A nanobody against a Sphingobacterium HPt domain-containing protein

The surface this nanobody covers on its target, an HPt domain-containing protein from Sphingobacterium, is mostly helical. A methionine-rich stretch runs through a short loop, leucines and tyrosines form a hydrophobic patch beside it, and a glutamate and an arginine add charge nearby. All structures and binding effects described here come from computation, and none is an experimental measurement.

Target sequence: MSKFKIINPEVLKSSMMNNMEMVKQLINLYLTQGKVDFETLQSAVEARDLQEVASKSHHIKPTMEYIGATDLRILFQELEQKAKKNEPSDVIEETFSRLKKDFDTAMIELEAYSTSLVDA

Starting nanobody: QVQLQESGGGLVQAGGSLRLSCAASGRASEIISMGWFRQAPGKEREFVAAIFWMFAFNYDADSVKGRFAISRDNAKNTVYLQMNSLKPEDTAVYYCAAFVAVGSGGKRVFELYWGQGTQVTVSS

A model of the two together, with the target as the first chain:
């Protein structure tokens, strides 16, 4: 039995207006486009491009609402603000490391939830 | 609380077009997605199209893909459903729905709201 620490399946279902086909399509969007967007953010962090770090964090942050990942939204907000304030690279990288752990967990949880919908 | 009001339904001949509107009021600034559903007599409510504020992304059901288009008025909390090449099987009551996120920090509350519907009738 899986326990969801990052995503909220009840919010995810409601965000898709209780339509399970939409739920499956949303999960696929995160597992494809969402991962690509996150990789772009990671590249910006590695390149120390703080404008791009802030911009990508800003754009990804609100999409966490559809899956009820409030902790991720908060971390994206932190990263965005730190990048806007030109905080040191080690601070940016530390915040990103925390974000990456939770983001990767969310992707695992989405995949597990999607699998549980097929088996039910 | 959010209130949704659909408009633009009516009677149209097959092959024709209609544009539905859904205006949101109340705490409408907290909406993060909106969509259209429809229900024909004796059938279950089915998804038509949705638009997600935060992804800048639209999603259409296969049955209407290429014929219907959802859009948003940037200045307002209003969405539109442009329906082209209408068929008699598109006859249904069309409902607007909105997904709302309220609260701050770790105390976000998520709510789903529905409009009262607008009738679309497509004659052969």
């Amino acid at each position: 039995m899986s326990k969801f620490k990052i995503i909220n399946p009840e919010v995810l279902k409601s965000s898709m207006m209780n339509n399970m086909e939409m739920v499956k399509q949303l999960i696929n969007l995160y597992l494809t486009q969402g991962k690509v967007d996150f990789e772009t953010l990671q590249s910006a962090v590695e390149a120390r491009d703080l404008q791009e770090v802030a911009s990508k964090s800003h754009h990804i942050k609100p999409t966490m609402e559809y899956i009820g990942a409030t902790d991720l939204r908060i971390l994206f907000q932190e990263l965005e603000q730190k990048a806007k304030k030109n905080e040191p690279s080690d601070v940016i990288e530390e915040t990103f490391s925390r974000l990456k752990k939770d983001f990767d967990t969310a992707m695992i949880e989405l995949e597990a939830y999607s699998t549980s919908l097929v088996d039910a | 609380q959010v209130q949704l009001q659909e408009s633009g339904g009516g009677l149209v001949q097959a092959g024709g077009s209609l544009r539905l509107s859904c205006a949101a009021s109340g705490r409408a600034s907290e909406i993060i997605s909106m969509g259209w559903f429809r229900q024909a007599p004796g059938k279950e409510r089915e998804f038509v199209a949705a638009i997600f504020w935060m992804f800048a992304f639209n999603y259409d059901a296969d049955s209407v893909k290429g014929r219907f288009a959802i859009s948003r008025d940037n200045a307002k909390n209003t969405v539109y459903l442009q329906m082209n090449s209408l068929k008699p099987e598109d006859t249904a009551v069309y409902y607007c729905a909105a997904f709302v996120a309220v609260g701050s920090g770790g105390k976000r509350v998520f709510e789903l709201y529905w409009g009262q519907g607008t009738q679309v009738t497509v004659s052969s």

Numbering runs sequentially along each chain and follows no antibody scheme. At the start, the binder's CDR2 covers the patch around target L26 and Y66, its framework meets target M17 and M22, and its CDR3 reaches target S15 and E65. Each variant is made from the best design so far, the incumbent, and compared with it.

1. I32L with R108Y scores level with the starting design, which remains the incumbent. In CDR1, leucine keeps the isoleucine's contacts with target E65 and Y66, including the backbone hydrogen bond to Y66. In CDR3, tyrosine gives up the arginine's salt bridge to target E65 and its contact with T70, and only grazes R73. Binder M54 also loses target T63. The contacts do not explain why these losses leave the ranking unchanged.

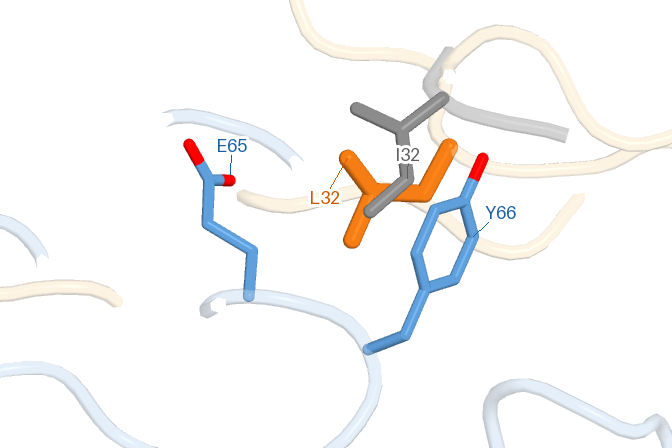
I32L beside target E65 and Y66, with the old side chain in gray, the new one in orange and target residues in blue. Each close-up shows one of several predicted models, with close polar atoms joined by dashes; the text goes by what most predictions agree on, which may be fewer bonds.

2. G35E with F110N leaves computed binding about where it was, and neither is kept. The CDR1 glutamate rests against target M17, which glycine hardly reached, while binder A97 loses that methionine. In CDR3, asparagine trades the ring's contacts with target V11, E65 and G68 for a hydrogen bond to S15. Gains and losses may cancel.

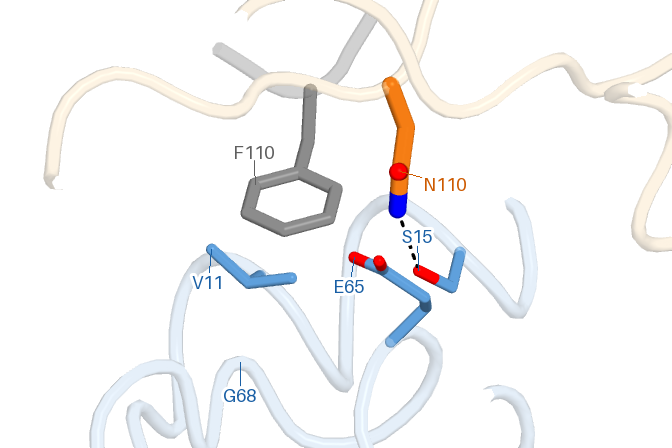
F110N with target V11, S15, E65 and G68.

3. F55L is predicted to bind more tightly and becomes the incumbent. This CDR2 phenylalanine lay among target L26, L29, Y30, T63 and Y66. Leucine retains L29, T63 and Y66, and nearby binder F57 picks up target Q25. A smaller hydrophobic side chain may let the loop settle better against the helices, even though it touches less of them itself.

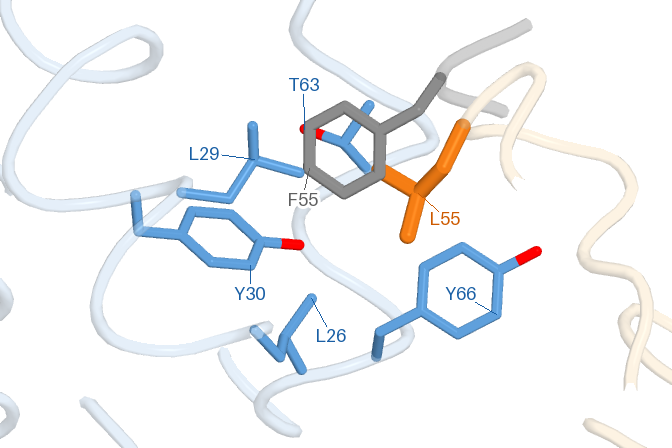
F55L among target L26, L29, Y30, T63 and Y66.

4. With F52L, also in CDR2, computed binding goes up, and the mutation is carried forward. Leucine meets the same target residues as the ring did, M16, M22 and Y66, so the differences lie around it. Binder S33 gains a hydrogen bond to the backbone of target S15, binder F47 moves from target M22 to M17, and binder F57 reaches M22, while binder F110 loses target E65. The reduced bulk plausibly lets the whole face reseat.

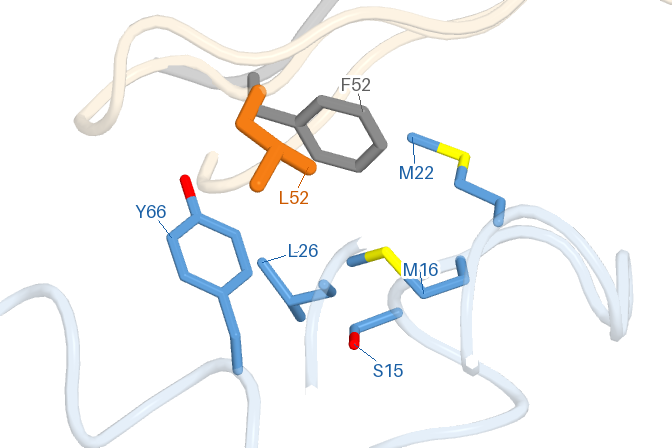
F52L with target S15, M16, M22, L26 and Y66.

5. G105D has no clear predicted effect, so the incumbent stands. The CDR3 glycine only brushed target T70 and I74, whereas aspartate forms a salt bridge with target R73. Meanwhile binder M54 loses its packing against target Y66. That loss may offset the ion pair, or the pair may be worth little in competition with water.

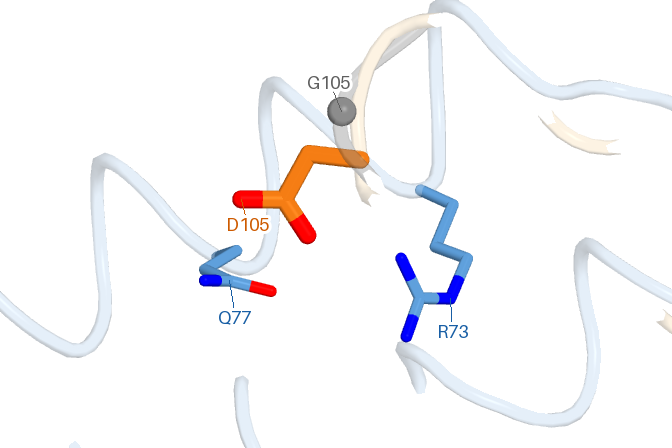
G105D near target R73 and Q77.

6. F57I scores far below the incumbent and is dropped. The CDR2 phenylalanine lay across target M22, Q25 and L26, but isoleucine makes only a glancing contact with L29. Binder L52 also loses target M22 and binder Y59 loses target N19, and new contacts elsewhere do not compensate. Isoleucine is hydrophobic too, so the likely difficulty is shape, since it branches next to the backbone and has less reach than the ring.

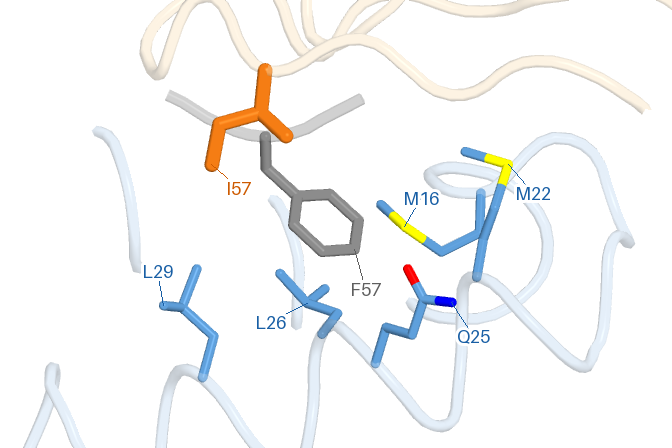
F57I with target M16, M22, Q25, L26 and L29.

7. M54F ranks higher and is adopted. Like the methionine, this CDR2 phenylalanine lies against target P62 and Y66 and makes a backbone hydrogen bond to Y66. Binder F110 also regains target E65. With the partners at position 54 unchanged, the gain may come from the quality of the fit, as a flat, rigid ring generally sits well against proline and tyrosine.

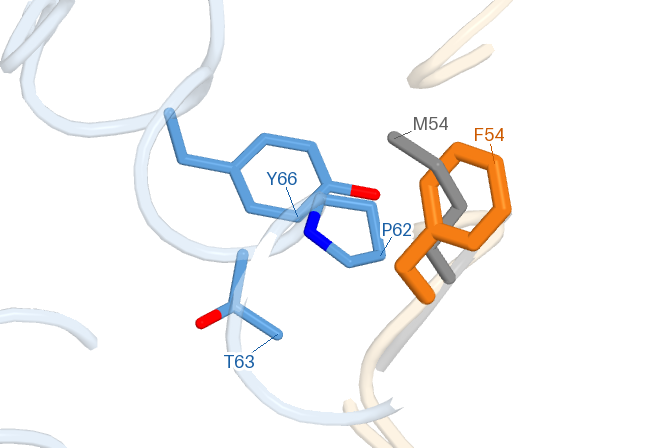
M54F beside target P62, T63 and Y66.

8. F110Y scores about the same as the incumbent and is not retained. The ring stays on target V11, and its packing against target E65 gives way to a hydrogen bond. As with the earlier asparagine, a new polar contact from this position brings no evident advantage.

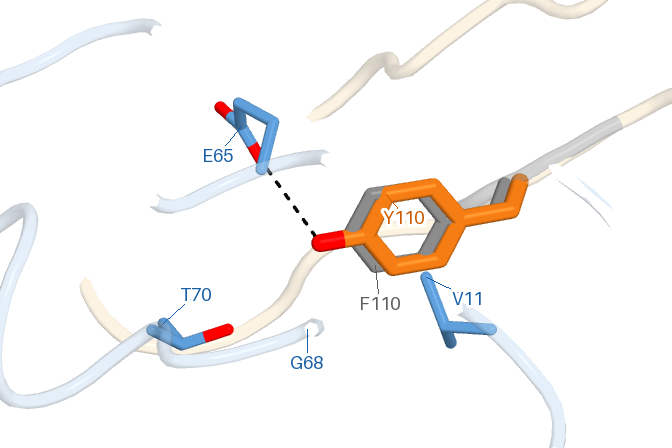
F110Y with target V11, E65, G68 and T70.

9. For S33L, F54D and R108G together, the predicted effect is strongly negative, and all are discarded. The binder cannot be placed reliably on the target, so there are no new contacts to read. Previously S33 bonded to the backbone of target S15, F54 lay on target P62 and Y66, and R108 paired with target E65. Disturbing any of these could be costly, and this variant cannot separate them.

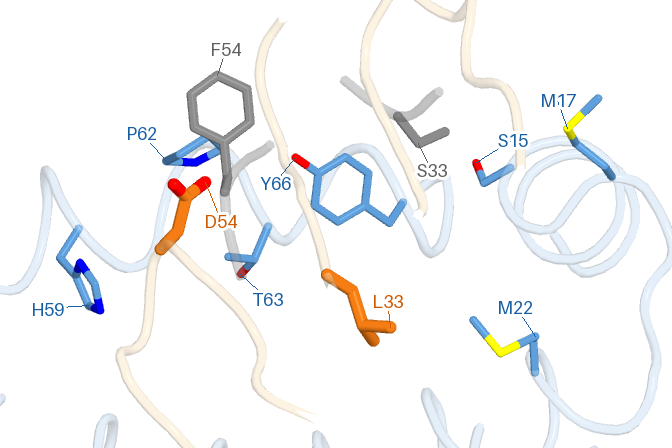
F54D and S33L with target S15, M17, M22, H59, P62, T63 and Y66.

10. The combination of G35L, F57L and G106V is predicted to bind more weakly and is set aside. L35 presses against target M17, L57 touches target L26 in place of M22 and Q25, and V106 in CDR3 loses the glycine's faint contact with target T70 and I74. Binder Y59 gains contacts with target M16 and M22, but the bond from binder S33 to target S15 goes, as do framework contacts with target N19 and M22. Added bulk at position 35 might displace that face, though no mutation is isolated here.

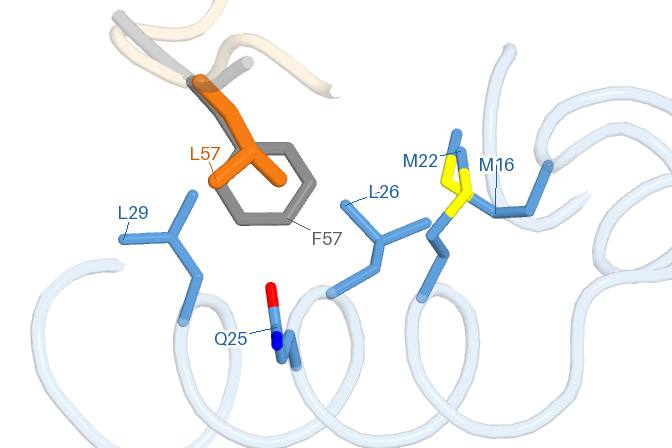
F57L, made alongside G35L and G106V, with target M16, M22, Q25, L26 and L29.

11. F57L with G103D and L112R scores above the incumbent, and all three are carried forward. This time L57 keeps target M22 and Q25 and adds L26. In CDR3, R112 exchanges the leucine's contact with target M17 for a hydrogen bond to the backbone of S14, while D103, like the glycine before it, finds no stable partner. The credit cannot be divided, but leucine can evidently serve at position 57 in suitable company.

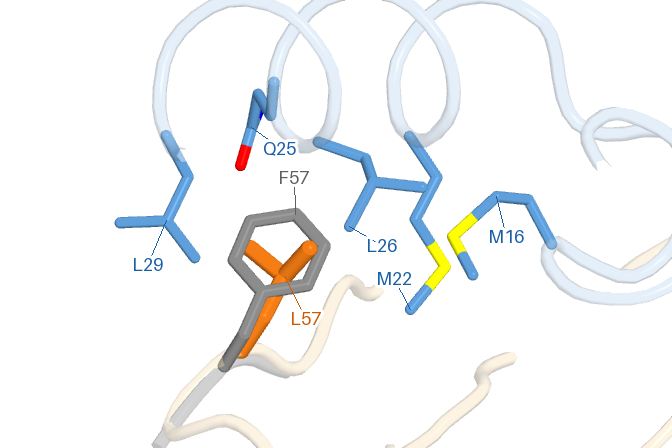
F57L, made alongside G103D and L112R, with target M16, M22, Q25, L26 and L29.

12. Y59S makes little difference to computed binding, and the tyrosine stays. That CDR2 ring spanned target N19, E21, M22 and Q25, whereas serine touches only M22. Binder L55 also loses target Y30, which it reaches in the incumbent. The tyrosine's broad footprint apparently contributes less than its size suggests.

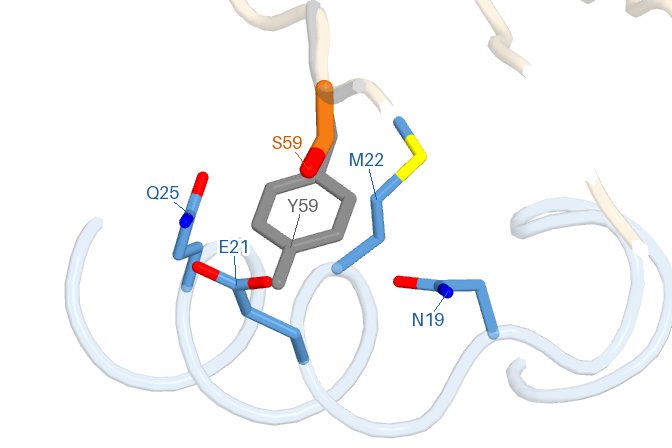
Y59S with target N19, E21, M22 and Q25.

13. With L52K, F54E and L55F, computed binding goes down sharply, and the incumbent holds. The contacts change too little to explain it. K52 keeps target M16 and Y66 and swaps M22 for L26, E54 keeps target P62 and Y66, and F55 adds target L26. A likely cost is stripping water from two charged groups to lay them on a hydrophobic patch, although the variant also reverses the favorable F55L.

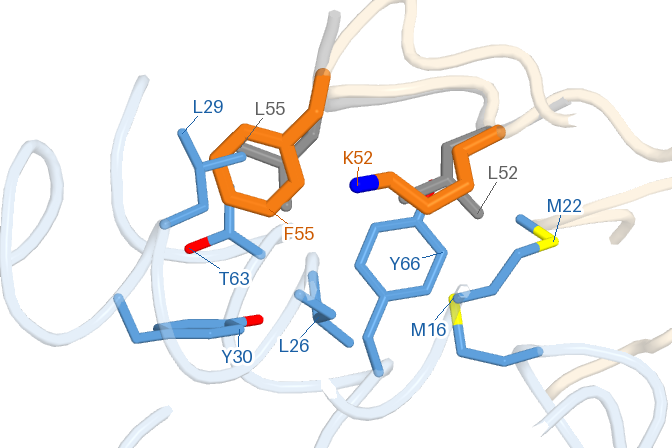
L55F and L52K with target M16, M22, L26, L29, Y30, T63 and Y66.

14. L57K ranks far lower and is rejected. Leucine sat against target M22, Q25 and L26, while lysine merely skims Q25. As with isoleucine here, binder L52 loses target M22 and binder Y59 loses target N19, now along with E21. Position 57 seems to need a nonpolar side chain that fits this helix and thereby steadies its neighbors.

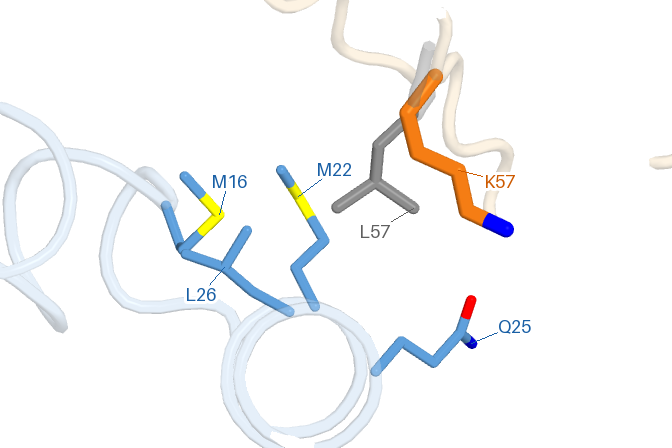
L57K with target M16, M22, Q25 and L26.

15. R108N is predicted to bind much more weakly, so arginine is retained. It formed a salt bridge with target E65 and lay along T70 and R73, despite sharing the latter's charge. The short, neutral asparagine scarcely reaches any of them. Both length and charge may matter, but the salt bridge is unlikely to be the whole story, since the bulky tyrosine was tolerated without it in variant 1, alongside I32L.

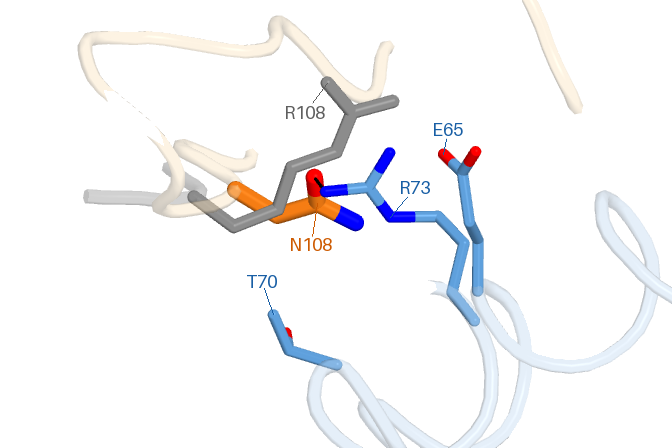
R108N with target E65, T70 and R73.

16. The predicted effect of R108E is negative, though less so than that of asparagine, and the incumbent is unchanged. Glutamate stays on the surface, forming a hydrogen bond to target T70 and a salt bridge with R73, but it also lies against the like-charged target E65. Keeping contact probably limits the damage, and the site appears to favor pairing with E65 over pairing with R73.

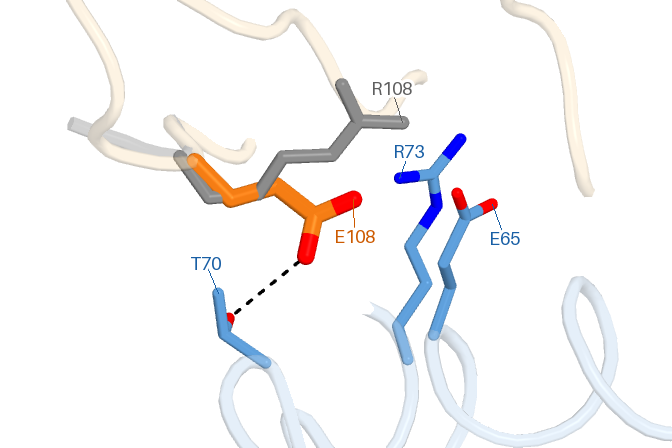
R108E with target E65, T70 and R73.

17. I32L with A56P ranks higher and becomes the incumbent. L32 again preserves the contacts with target E65 and Y66 and the backbone hydrogen bond. In CDR2, proline just reaches target L29, where alanine had no lasting contact. Binder A97 gains target M17, and binder Y59 loses target Q25. These small shifts do not explain the gain. Proline may stiffen the loop in a useful shape, but it is never tested alone.

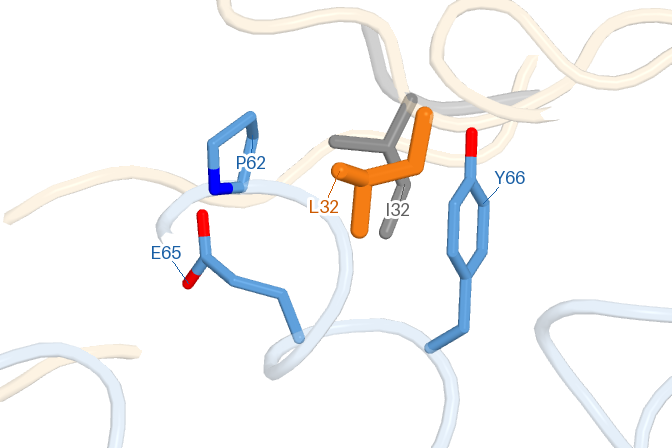
I32L with target P62, E65 and Y66.

This last incumbent is the best design overall and is predicted to bind far more tightly than the start, with a confidently modelled interface. It carries I32L, F52L, M54F, F55L, A56P, F57L, G103D and L112R.

Final nanobody: QVQLQESGGGLVQAGGSLRLSCAASGRASEILSMGWFRQAPGKEREFVAAILWFLPLNYDADSVKGRFAISRDNAKNTVYLQMNSLKPEDTAVYYCAAFVAVDSGGKRVFERYWGQGTQVTVSS

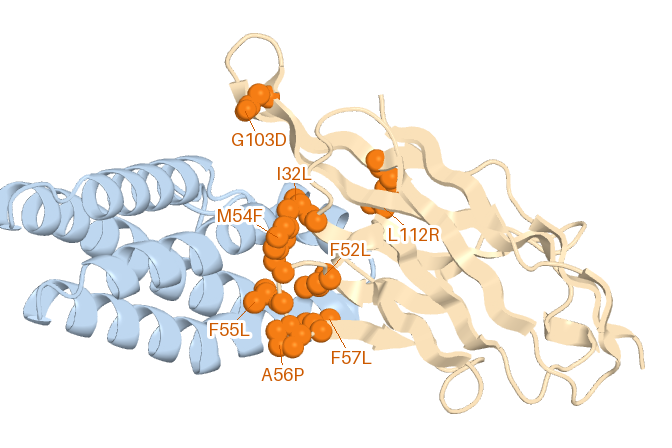
The whole final complex, with the target in pale blue, the binder in pale orange and the side chains that differ from the start as orange spheres.

Against this target, the predictions chiefly favor a hydrophobic, closely fitted CDR2. Leucine is preferred to phenylalanine at binder positions 52 and 55, which face target M16, L29 and Y66, while phenylalanine is preferred to methionine at 54, against target P62 and Y66. Binder position 57 takes leucine or phenylalanine to cover target M22, Q25 and L26. Backbone hydrogen bonds from binder residues 32, 53 and 54 converge on target Y66, and framework F37, F47 and A50 cover target M17 and M22.

Around that core, the predictions favor arginine at binder position 108, paired with target E65. The best design also has binder S33 and R112 bonding to the backbone of target S15 and S14, though neither is tested separately. Binder positions 59 and 110 look tolerant, and an added salt bridge to target R73 brings no computed gain. The changes to avoid are isoleucine or lysine at binder position 57, asparagine or glutamate at 108 and, on the weaker evidence of combined mutations, charged side chains at 52 and 54.